# A helical minibinder against an archaeal protein phosphatase

The starting design is a 94-residue minibinder that lays its first helix across helices and loops of the target, a protein phosphatase from Archaea (possibly a single domain of it). All structures and outcomes here are computed, so they are plausible predictions that no measurement has confirmed.

Target sequence: MDEVAEGLFVGTVDDAGATERLYERGITTIVSVIRGAPAGGYPADVTVVTVPMLDGPQNDLERFEQAVSHVLSVLQTDESLLVHCSAGASRSPAVAATALALADDIGLEAAVDQLVTRRSAVDPHEALIRQAARVYTM

Starting design: QLSRRERLRRRIEDYYIDTMLEELFGDGDDSGFSFSFAGRSFSFNPENGPESLEDLQEFMREEMEEARRRGERPVSPYRRVMRRIRREKRRARQ

The predicted pose of the binder on its target:
């Protein structure tokens, strides 16, 4: 998992089950945008919010909005969070970039560039970038 | 890495342009429509054809690129044009 902004982490489903790494990073909240869970389950002492999303044009915009809203609410605290999907390349980066842009009052393109810089796996599906832009401009 | 950044940035800008075009043409073809922005005038009717559309698209890409060079967000010129289009469409409807 990678810290893409202060207190904001993006990673894989395996990262979400890595109890010692989550503890070392002070992560107290996990926002999952997939239906599945890590093989050993989530750690017992973290808050888990699940908003399942599809990695493509069939994803419901309301699911994207809900995921962004949850990330935003944590970013307005001193807590640290992990946003994860399966590979941490598309769904969770798109959500994290949108929330970061809104939280820090920066351009969506600047937030996306920051994520790409801090996590080399970032390559969101075109449809999710469009949903990010839609939410950002609302 | 660098080509990925550029591709993702262009997808965001493409959304702004597509949404602008949808605002221009989304409610029918019976009314002529025109507006001015940043010292340019744009008119749309069946007689203009696609050349007026291409002019607006190119203009908006230039405006977003200029905003980026000045450290302004590309969403800013998009929002200003959208407000202008919406205002002029209300006037055209009376």
């Amino acid at each position: 998992m990678d810290e893409v902004a202060e207190g904001l982490f993006v990673g894989t489903v395996d990262d979400a089950g890595a109890t010692e790494r989550l503890y070392e990073r002070g992560i107290t909240t996990i926002v999952s945008v997939i239906r599945g869970a890590p093989a050993g389950g989530y750690p017992a002492d973290v808050t888990v919010v699940t908003v399942p999303m599809l990695d493509g044009p069939q994803n419901d915009l309301e699911r994207f909005e809900q995921a962004v809203s949850h990330v935003l609410s944590v970013l307005q605290t001193d807590e640290s969070l992990l946003v994860h999907c399966s590979a941490g390349a598309s769904r969770s980066p798109a959500v994290a970039a949108t929330a970061l842009a809104l939280a820090d009052d920066i351009g969506l393109e600047a937030a996306v560039d920051q994520l790409v810089t801090r996590r080399s796996a970032v390559d969101p599906h075109e449809a999710l970038i469009r949903q990010a832009a839609r939410v950002y401009t609302m | 890495q660098l080509s990925r950044r550029e591709r993702l940035r262009r997808r965001i800008e493409d959304y702004y342009i597509d949404t602008m075009l949808e605002e221009l043409f989304g409610d029918g073809d019976d009314s002529g429509f025109s507006f001015s922005f940043a010292g340019r005038s744009f008119s749309f009717n069946p007689e203009n054809g696609p050349e007026s559309l291409e002019d607006l698209q190119e203009f908006m890409r230039e405006e977003m690129e200029e905003a980026r060079r000045r450290g302004e967000r590309p969403v800013s010129p998009y929002r200003r044009v959208m407000r202008r289009i919406r205002r002029e469409k209300r006037r055209a409807r009376q």

At the beginning of binder helix 1, Arg4, Arg5 and Arg7 meet an acidic region around the target's Asp113 and Asp123. Binder Leu8 and Ile12 cover a largely hydrophobic patch that includes target Leu108, Val112, Pro124 and Ile129. Further along, binder Tyr15, Tyr16 and Asp18 face the target helix that carries Arg130 and Thr137. Binder helix 3 and the loop before it add contacts around target Asp105, Glu109 and Tyr136.

Each step mutates the best design so far and is compared with it.

## Helix 1 and the loop before helix 3

Step 1 combines Y15F with R73S, and predicted affinity rises. Binder Tyr15 lies against target Arg130, Ala133 and Arg134, whereas the phenylalanine sits by Glu126, Ile129 and Arg130. In the binder's loop, Arg73 gives up its contacts with target Asp105, Ile106 and Gly107, including a salt bridge, and the short serine hydrogen-bonds to target Glu109. Either change could account for the gain, and both are carried forward.

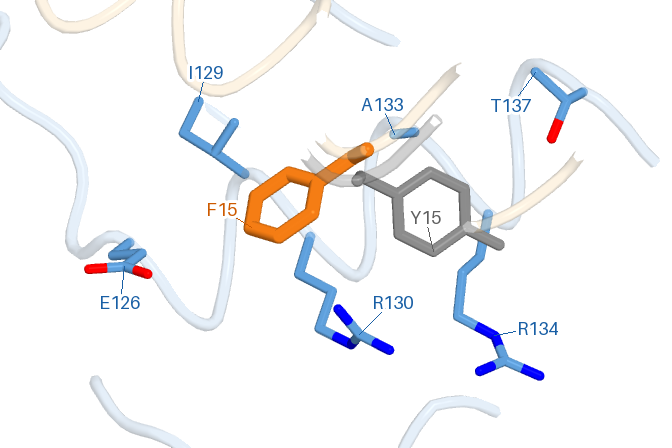
Y15F, with the old side chain in gray, the new one in orange, and target residues including Glu126, Ile129 and Arg130 in blue. Each close-up shows one of several predicted models, with close polar atoms joined by dashes; a bond that most other predictions lack is treated as absent in the text.

Step 2 makes R4Y and E22D, and the variant is predicted to bind more weakly. Binder Arg4 hydrogen-bonds to the backbone of target Ser120 and Val122; tyrosine instead touches target Val116 and bonds to Asp123. Binder Glu22 forms salt bridges with target Arg130 and Arg134, which aspartate, one carbon shorter, seems unable to reach. Both losses may contribute, and neither mutation is kept.

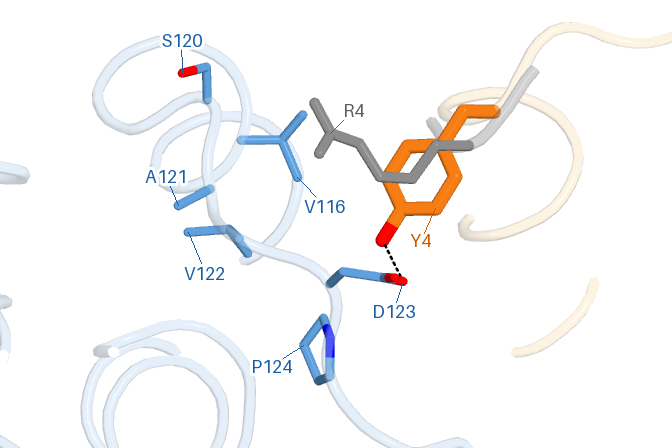
R4Y beside target Val116, Ser120, Val122 and Asp123.

Step 3, L8V with Y16L, is computed to be strongly unfavorable. In the best design so far, Leu8 nestles against target Val112, Pro124 and Ile129. Binder Tyr16 hydrogen-bonds to target Glu109 and the Leu108 backbone while resting on Tyr136 and Thr137. The variant cannot be placed reliably and is dropped. Its smaller side chains probably leave gaps, and leucine has no hydroxyl to offer.

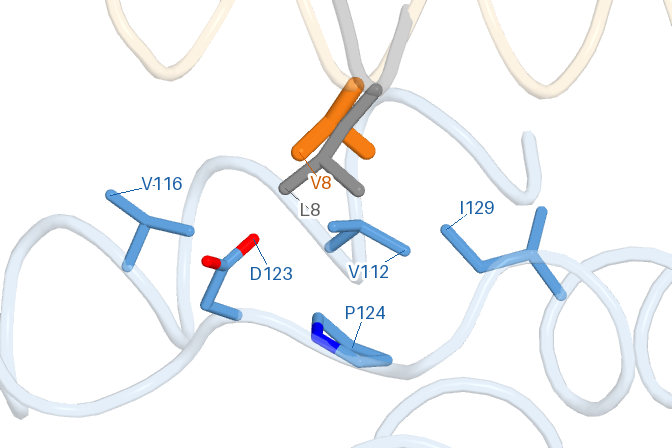
L8V among target Val112, Pro124 and Ile129.

Step 4 introduces F15E, and predicted affinity rises sharply. Binder Phe15 only leans on target Glu126, Ile129 and Arg130, while glutamate lies along Arg130 and Ala133 and forms a salt bridge with Arg130. Binder Arg11 also gains contact with target Ile129. This arginine-bearing stretch of the target apparently suits a complementary charge better than an aromatic ring. Glu15 joins Ser73 in the best design so far.

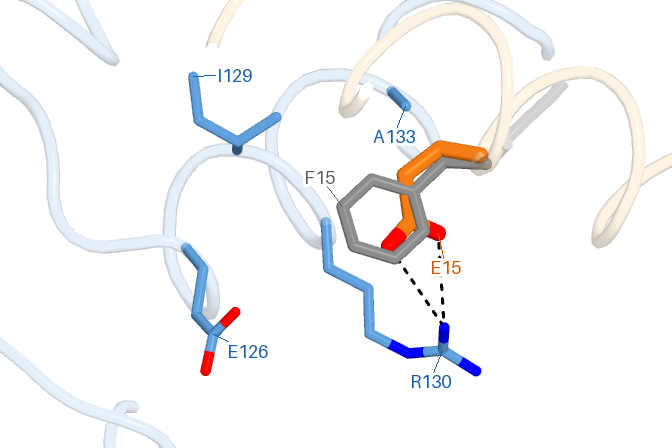
F15E facing target Glu126, Ile129, Arg130 and Ala133.

## Helices 1 and 3 against the target helices

Step 5 pairs R11K with P74A, and predicted affinity is essentially unchanged. Lysine at binder position 11 loses arginine's salt bridge with target Glu126 but still touches Glu126 and Ile129, and it avoids a close approach to the like-charged Arg130. Binder Ala74 replaces proline's packing against target Glu109 with a backbone hydrogen bond. These trades may be small or may cancel, and the pair is not adopted.

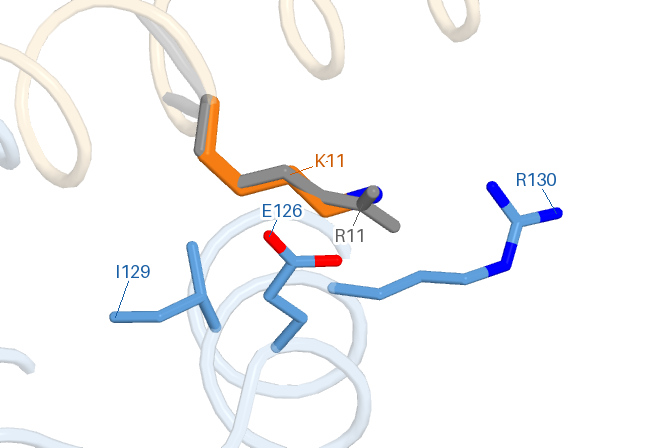
R11K near target Glu126, Ile129 and Arg130.

Step 6 brings in I12F and Y78W, which are predicted to diminish binding greatly. Binder Ile12 fits against target Leu108, Glu109 and Val112, and binder Tyr78 rests on target Thr137. With both enlarged, no dependable complex emerges, and the variant is set aside. Crowding at position 12 is a plausible cause, although the tryptophan could also be responsible.

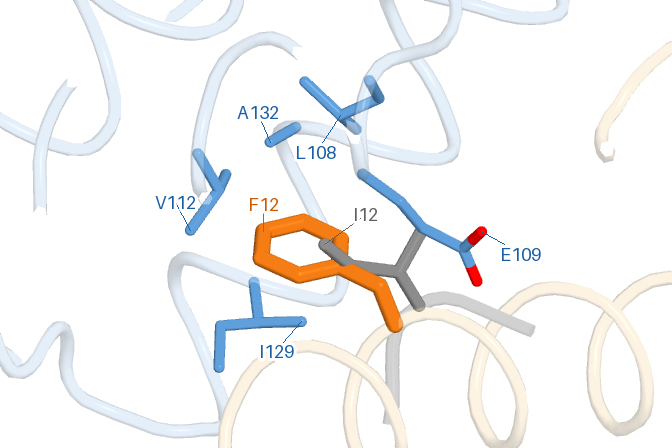
I12F with target Leu108, Glu109, Val112 and Ile129.

Step 7 makes R5E and E22Y, and predicted affinity falls steeply. Binder Arg5 has a salt bridge with target Asp113 and a hydrogen bond to Thr117. Glutamate loses these and, although it touches target Val116, puts a negative charge beside Asp113. Binder Tyr22 finds no lasting contact to replace the bridges to target Arg130 and Arg134. Broken charge pairing at both ends of the helix likely explains the fall, and both mutations are discarded.

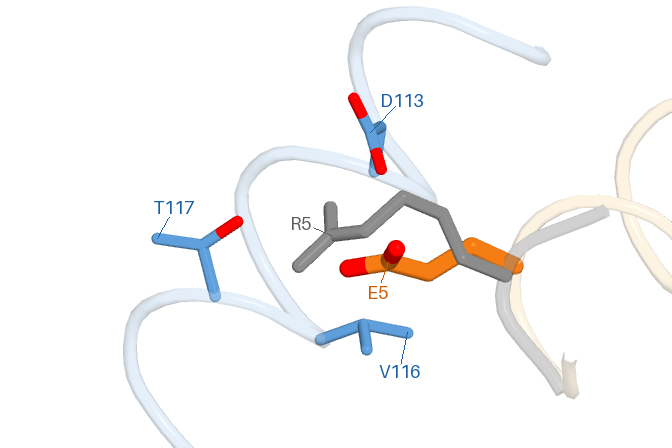
R5E next to target Asp113, Val116 and Thr117.

Step 8 tests L8R alone, and the design is predicted to bind far more weakly. Leucine's contacts with target Val112, Pro124 and Ile129 give way to an uncertain placement of the whole binder. A long, charged side chain is presumably costly to bury among these nonpolar residues, which cannot replace the water it sheds. Leu8 stays.

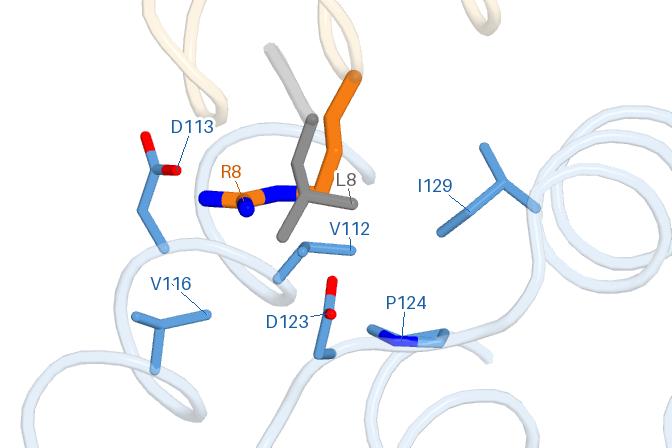
L8R amid target Val112, Val116, Pro124 and Ile129.

Step 9, T19V, leaves predicted binding about level. Binder Thr19 only grazes target Thr137, and valine, similar in shape but with a methyl in place of the hydroxyl, settles against target Arg134. That contact seems to add little in this setting, so the best design so far keeps threonine.

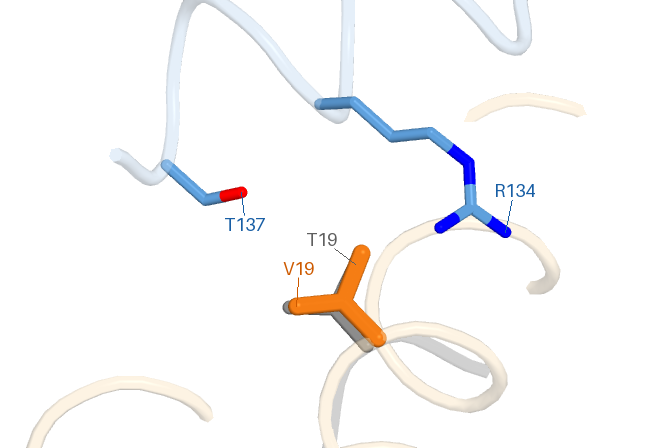
T19V near target Arg134 and Thr137.

## Helix 2 and the contact face of helix 1

Step 10 introduces S52K, which is computed to be roughly neutral. Position 52 lies in binder helix 2, where neither serine nor lysine holds a contact with the target. The added charge probably has no partner within reach, and it is not retained.

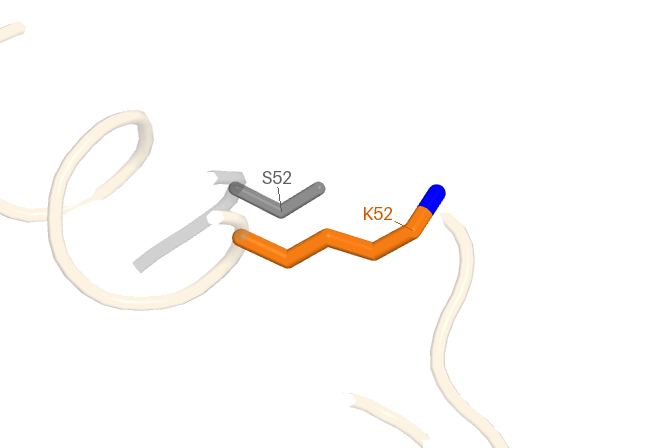
S52K, with no target residue close enough to be drawn.

Step 11 combines I12K and E15Q, and predicted affinity falls a long way. No trustworthy bound arrangement is found, so only the earlier contacts offer clues. Lysine would bring a charge to where binder Ile12 meets target Leu108 and Val112, and glutamine would remove the charge that pairs with target Arg130. The effects cannot be separated, and the pair is rejected.

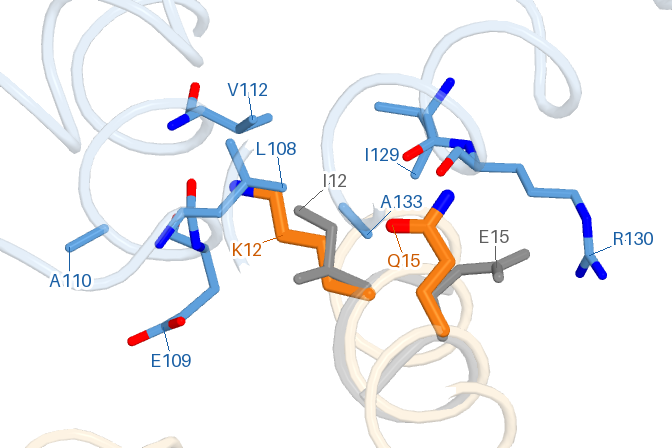
I12K and E15Q laid onto the earlier design's pose, near target Leu108, Glu109, Val112 and Arg130.

Step 12, R11P with I12V, is predicted to diminish binding severely. The binder's position on the target becomes uncertain. Proline cannot keep the salt bridge to target Glu126 and, lacking a backbone amide hydrogen, may distort helix 1. Valine would offer less surface to target Leu108 and Val112. Neither is carried forward.

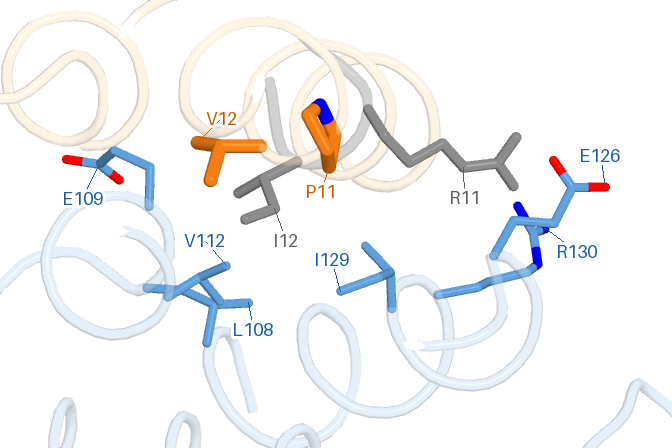
R11P and I12V superimposed on the earlier design's pose, with target Leu108, Val112, Glu126 and Ile129.

Step 13 makes Y16F, and predicted affinity falls. The ring still lies against target Tyr136 and Thr137 and now touches Ala133, but the hydrogen bonds to target Glu109 and the Leu108 backbone go with the hydroxyl. Other contacts shift too: binder Arg79 loses its bond to target Tyr136, while binder Arg5 gains packing against target Val116 and Thr117. Since the hydroxyl is the only chemical difference, its bonds probably help seat the helix. Tyr16 remains.

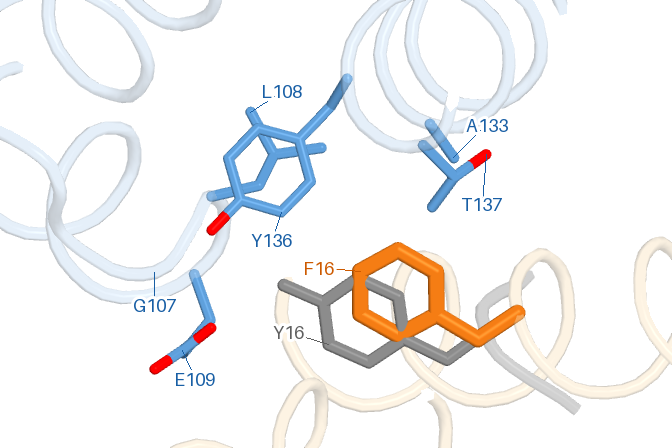
Y16F among target Leu108, Glu109, Ala133, Tyr136 and Thr137.

Step 14 joins Y16A to E22Y, a combination computed to be highly unfavorable. The variant has no well-defined position on the target and is dropped. Alanine removes both the ring and the hydroxyl of binder Tyr16, while tyrosine at position 22 lacks the charge to pair with target Arg130 and Arg134. E22Y also appears in step 7, again with a partner, so its own cost is unclear.

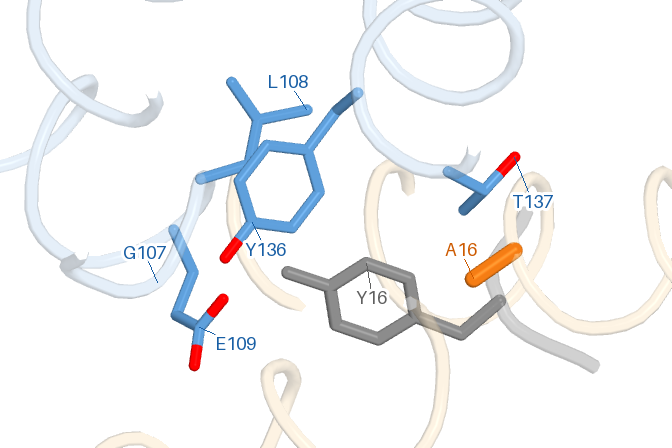
Y16A beside target Leu108, Glu109, Tyr136 and Thr137.

With R5K in step 15, predicted affinity holds about steady. Lysine preserves the salt bridge with target Asp113 and the hydrogen bond to Thr117, and it lies against Val116, though the bond to the Asp113 backbone is gone. Together with step 7, this suggests that positive charge matters more here than the shape of the group carrying it. The best design so far keeps Arg5.

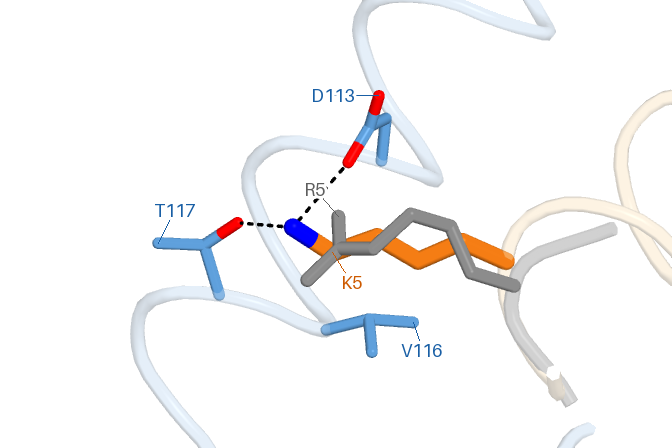
R5K facing target Asp113, Val116 and Thr117.

Step 16 pairs R4G with Y16F, and the variant is predicted to bind much more weakly. It cannot be positioned with confidence and is not kept. Y16F alone costs less in step 13, which points to R4G for the additional loss. Glycine has no side chain to reach the backbone of target Ser120 and Val122, and its flexibility may loosen the start of helix 1.

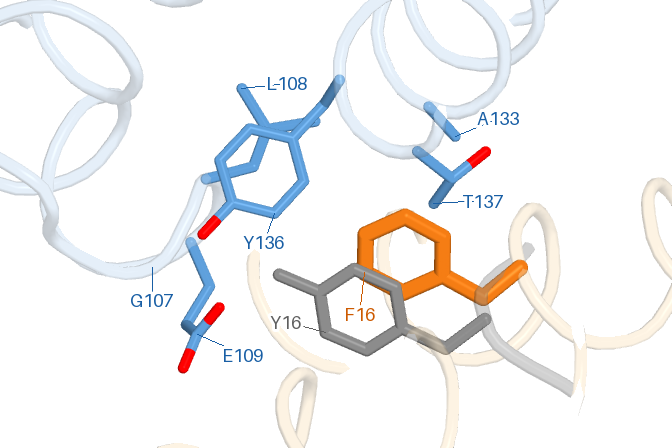
Y16F with target Gly107, Leu108, Glu109 and Tyr136.

Step 17, P50M, makes no appreciable difference to predicted binding. Neither proline nor methionine at this site in binder helix 2 engages the target steadily, which is the likely reason. Pro50 stays in place.

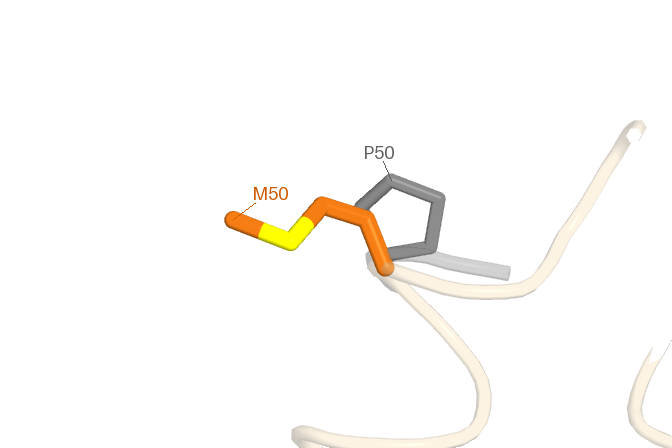
P50M, shown without target residues because none lies nearby.

## Along helix 1 and across to helix 3

Step 18 makes R4I and I12A, and predicted affinity falls heavily. The modelled complex is too uncertain to show new contacts. An isoleucine side chain cannot donate hydrogen bonds to the target loop at Ser120 and Val122, and alanine would probably leave a hollow beside target Leu108 and Val112. Either could be costly, and both are discarded.

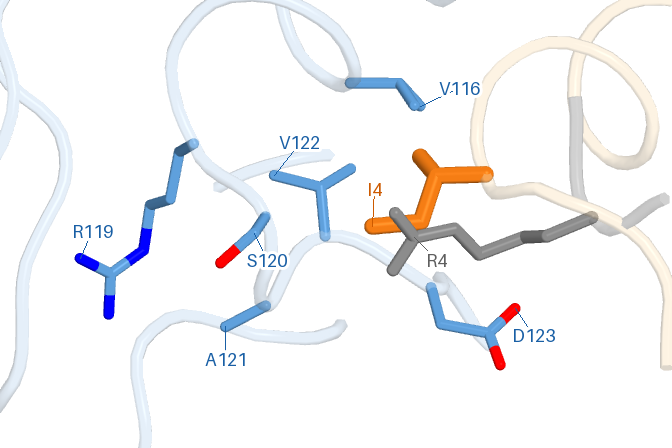
R4I laid onto the earlier design's pose, by target Val116, Ser120, Val122 and Asp123.

Step 19 combines T19V with Y78F, and the pair is predicted to boost binding. Binder Val19 now sits against target Ala133, Arg134 and Thr137, while binder Phe78 keeps tyrosine's contact with Thr137. Binder Glu15 gains a salt bridge with target Arg134, and binder Arg86 bonds to the target's Thr137 backbone, although binder Arg4, Leu8 and Glu15 each lose some packing. Because T19V alone is neutral in step 9, the gain appears to need Y78F, by itself or together with the valine. Removing the hydroxyls may let both helices settle around target Thr137. Both mutations are kept.

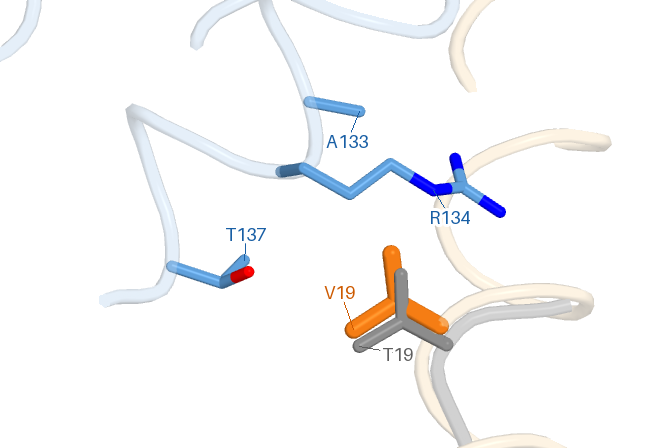
T19V beside target Ala133, Arg134 and Thr137.

## The whole interface

The design from step 19 is the best overall, carrying Y15E, T19V, R73S and Y78F relative to the start. It is predicted to bind far more tightly than the starting design, and its interface is modelled with confidence.

Final design: QLSRRERLRRRIEDEYIDVMLEELFGDGDDSGFSFSFAGRSFSFNPENGPESLEDLQEFMREEMEEARRRGESPVSPFRRVMRRIRREKRRARQ

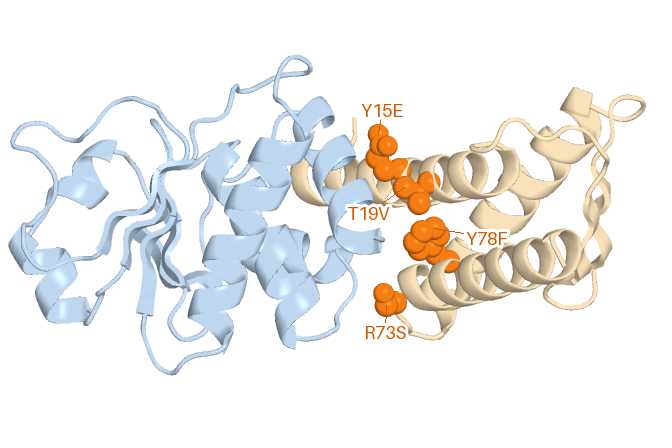
The whole final complex, with the target in pale blue, the binder in pale orange, and side chains that differ from the start as orange spheres.

The predictions favor a helix with a fitted hydrophobic center and complementary charges on either side. At the center, binder Leu8 and Ile12 supply medium-sized aliphatic side chains to the patch around target Leu108, Val112 and Pro124. Next to them, position 16 favors tyrosine, whose hydroxyl reaches target Glu109 and the Leu108 backbone.

Toward the target's acidic end, the favored side chains are positive: binder Arg4 for the target's Ser120 and Val122 backbone, and arginine or lysine at position 5 for target Asp113. Binder Arg7 and Arg11 pair with target Asp123 and Glu126. Toward target Arg130 and Arg134 the preference reverses, with glutamate at binder positions 15 and 22, and Glu15 gives the clearest predicted gain from a single mutation. At the rim, nonpolar Val19 and Phe78 are favored together near target Thr137, and binder Ser73 bonds to target Glu109, though its separate value is untested.

The predictions argue against arginine at binder position 8 and against removing the Tyr16 hydroxyl. On the less direct evidence of paired mutations, they also disfavor resizing or charging position 12, replacing Arg4 or Glu22, placing an acid beside target Asp113, and putting proline within helix 1. The changes tried in helix 2, away from the target, offer no predicted benefit.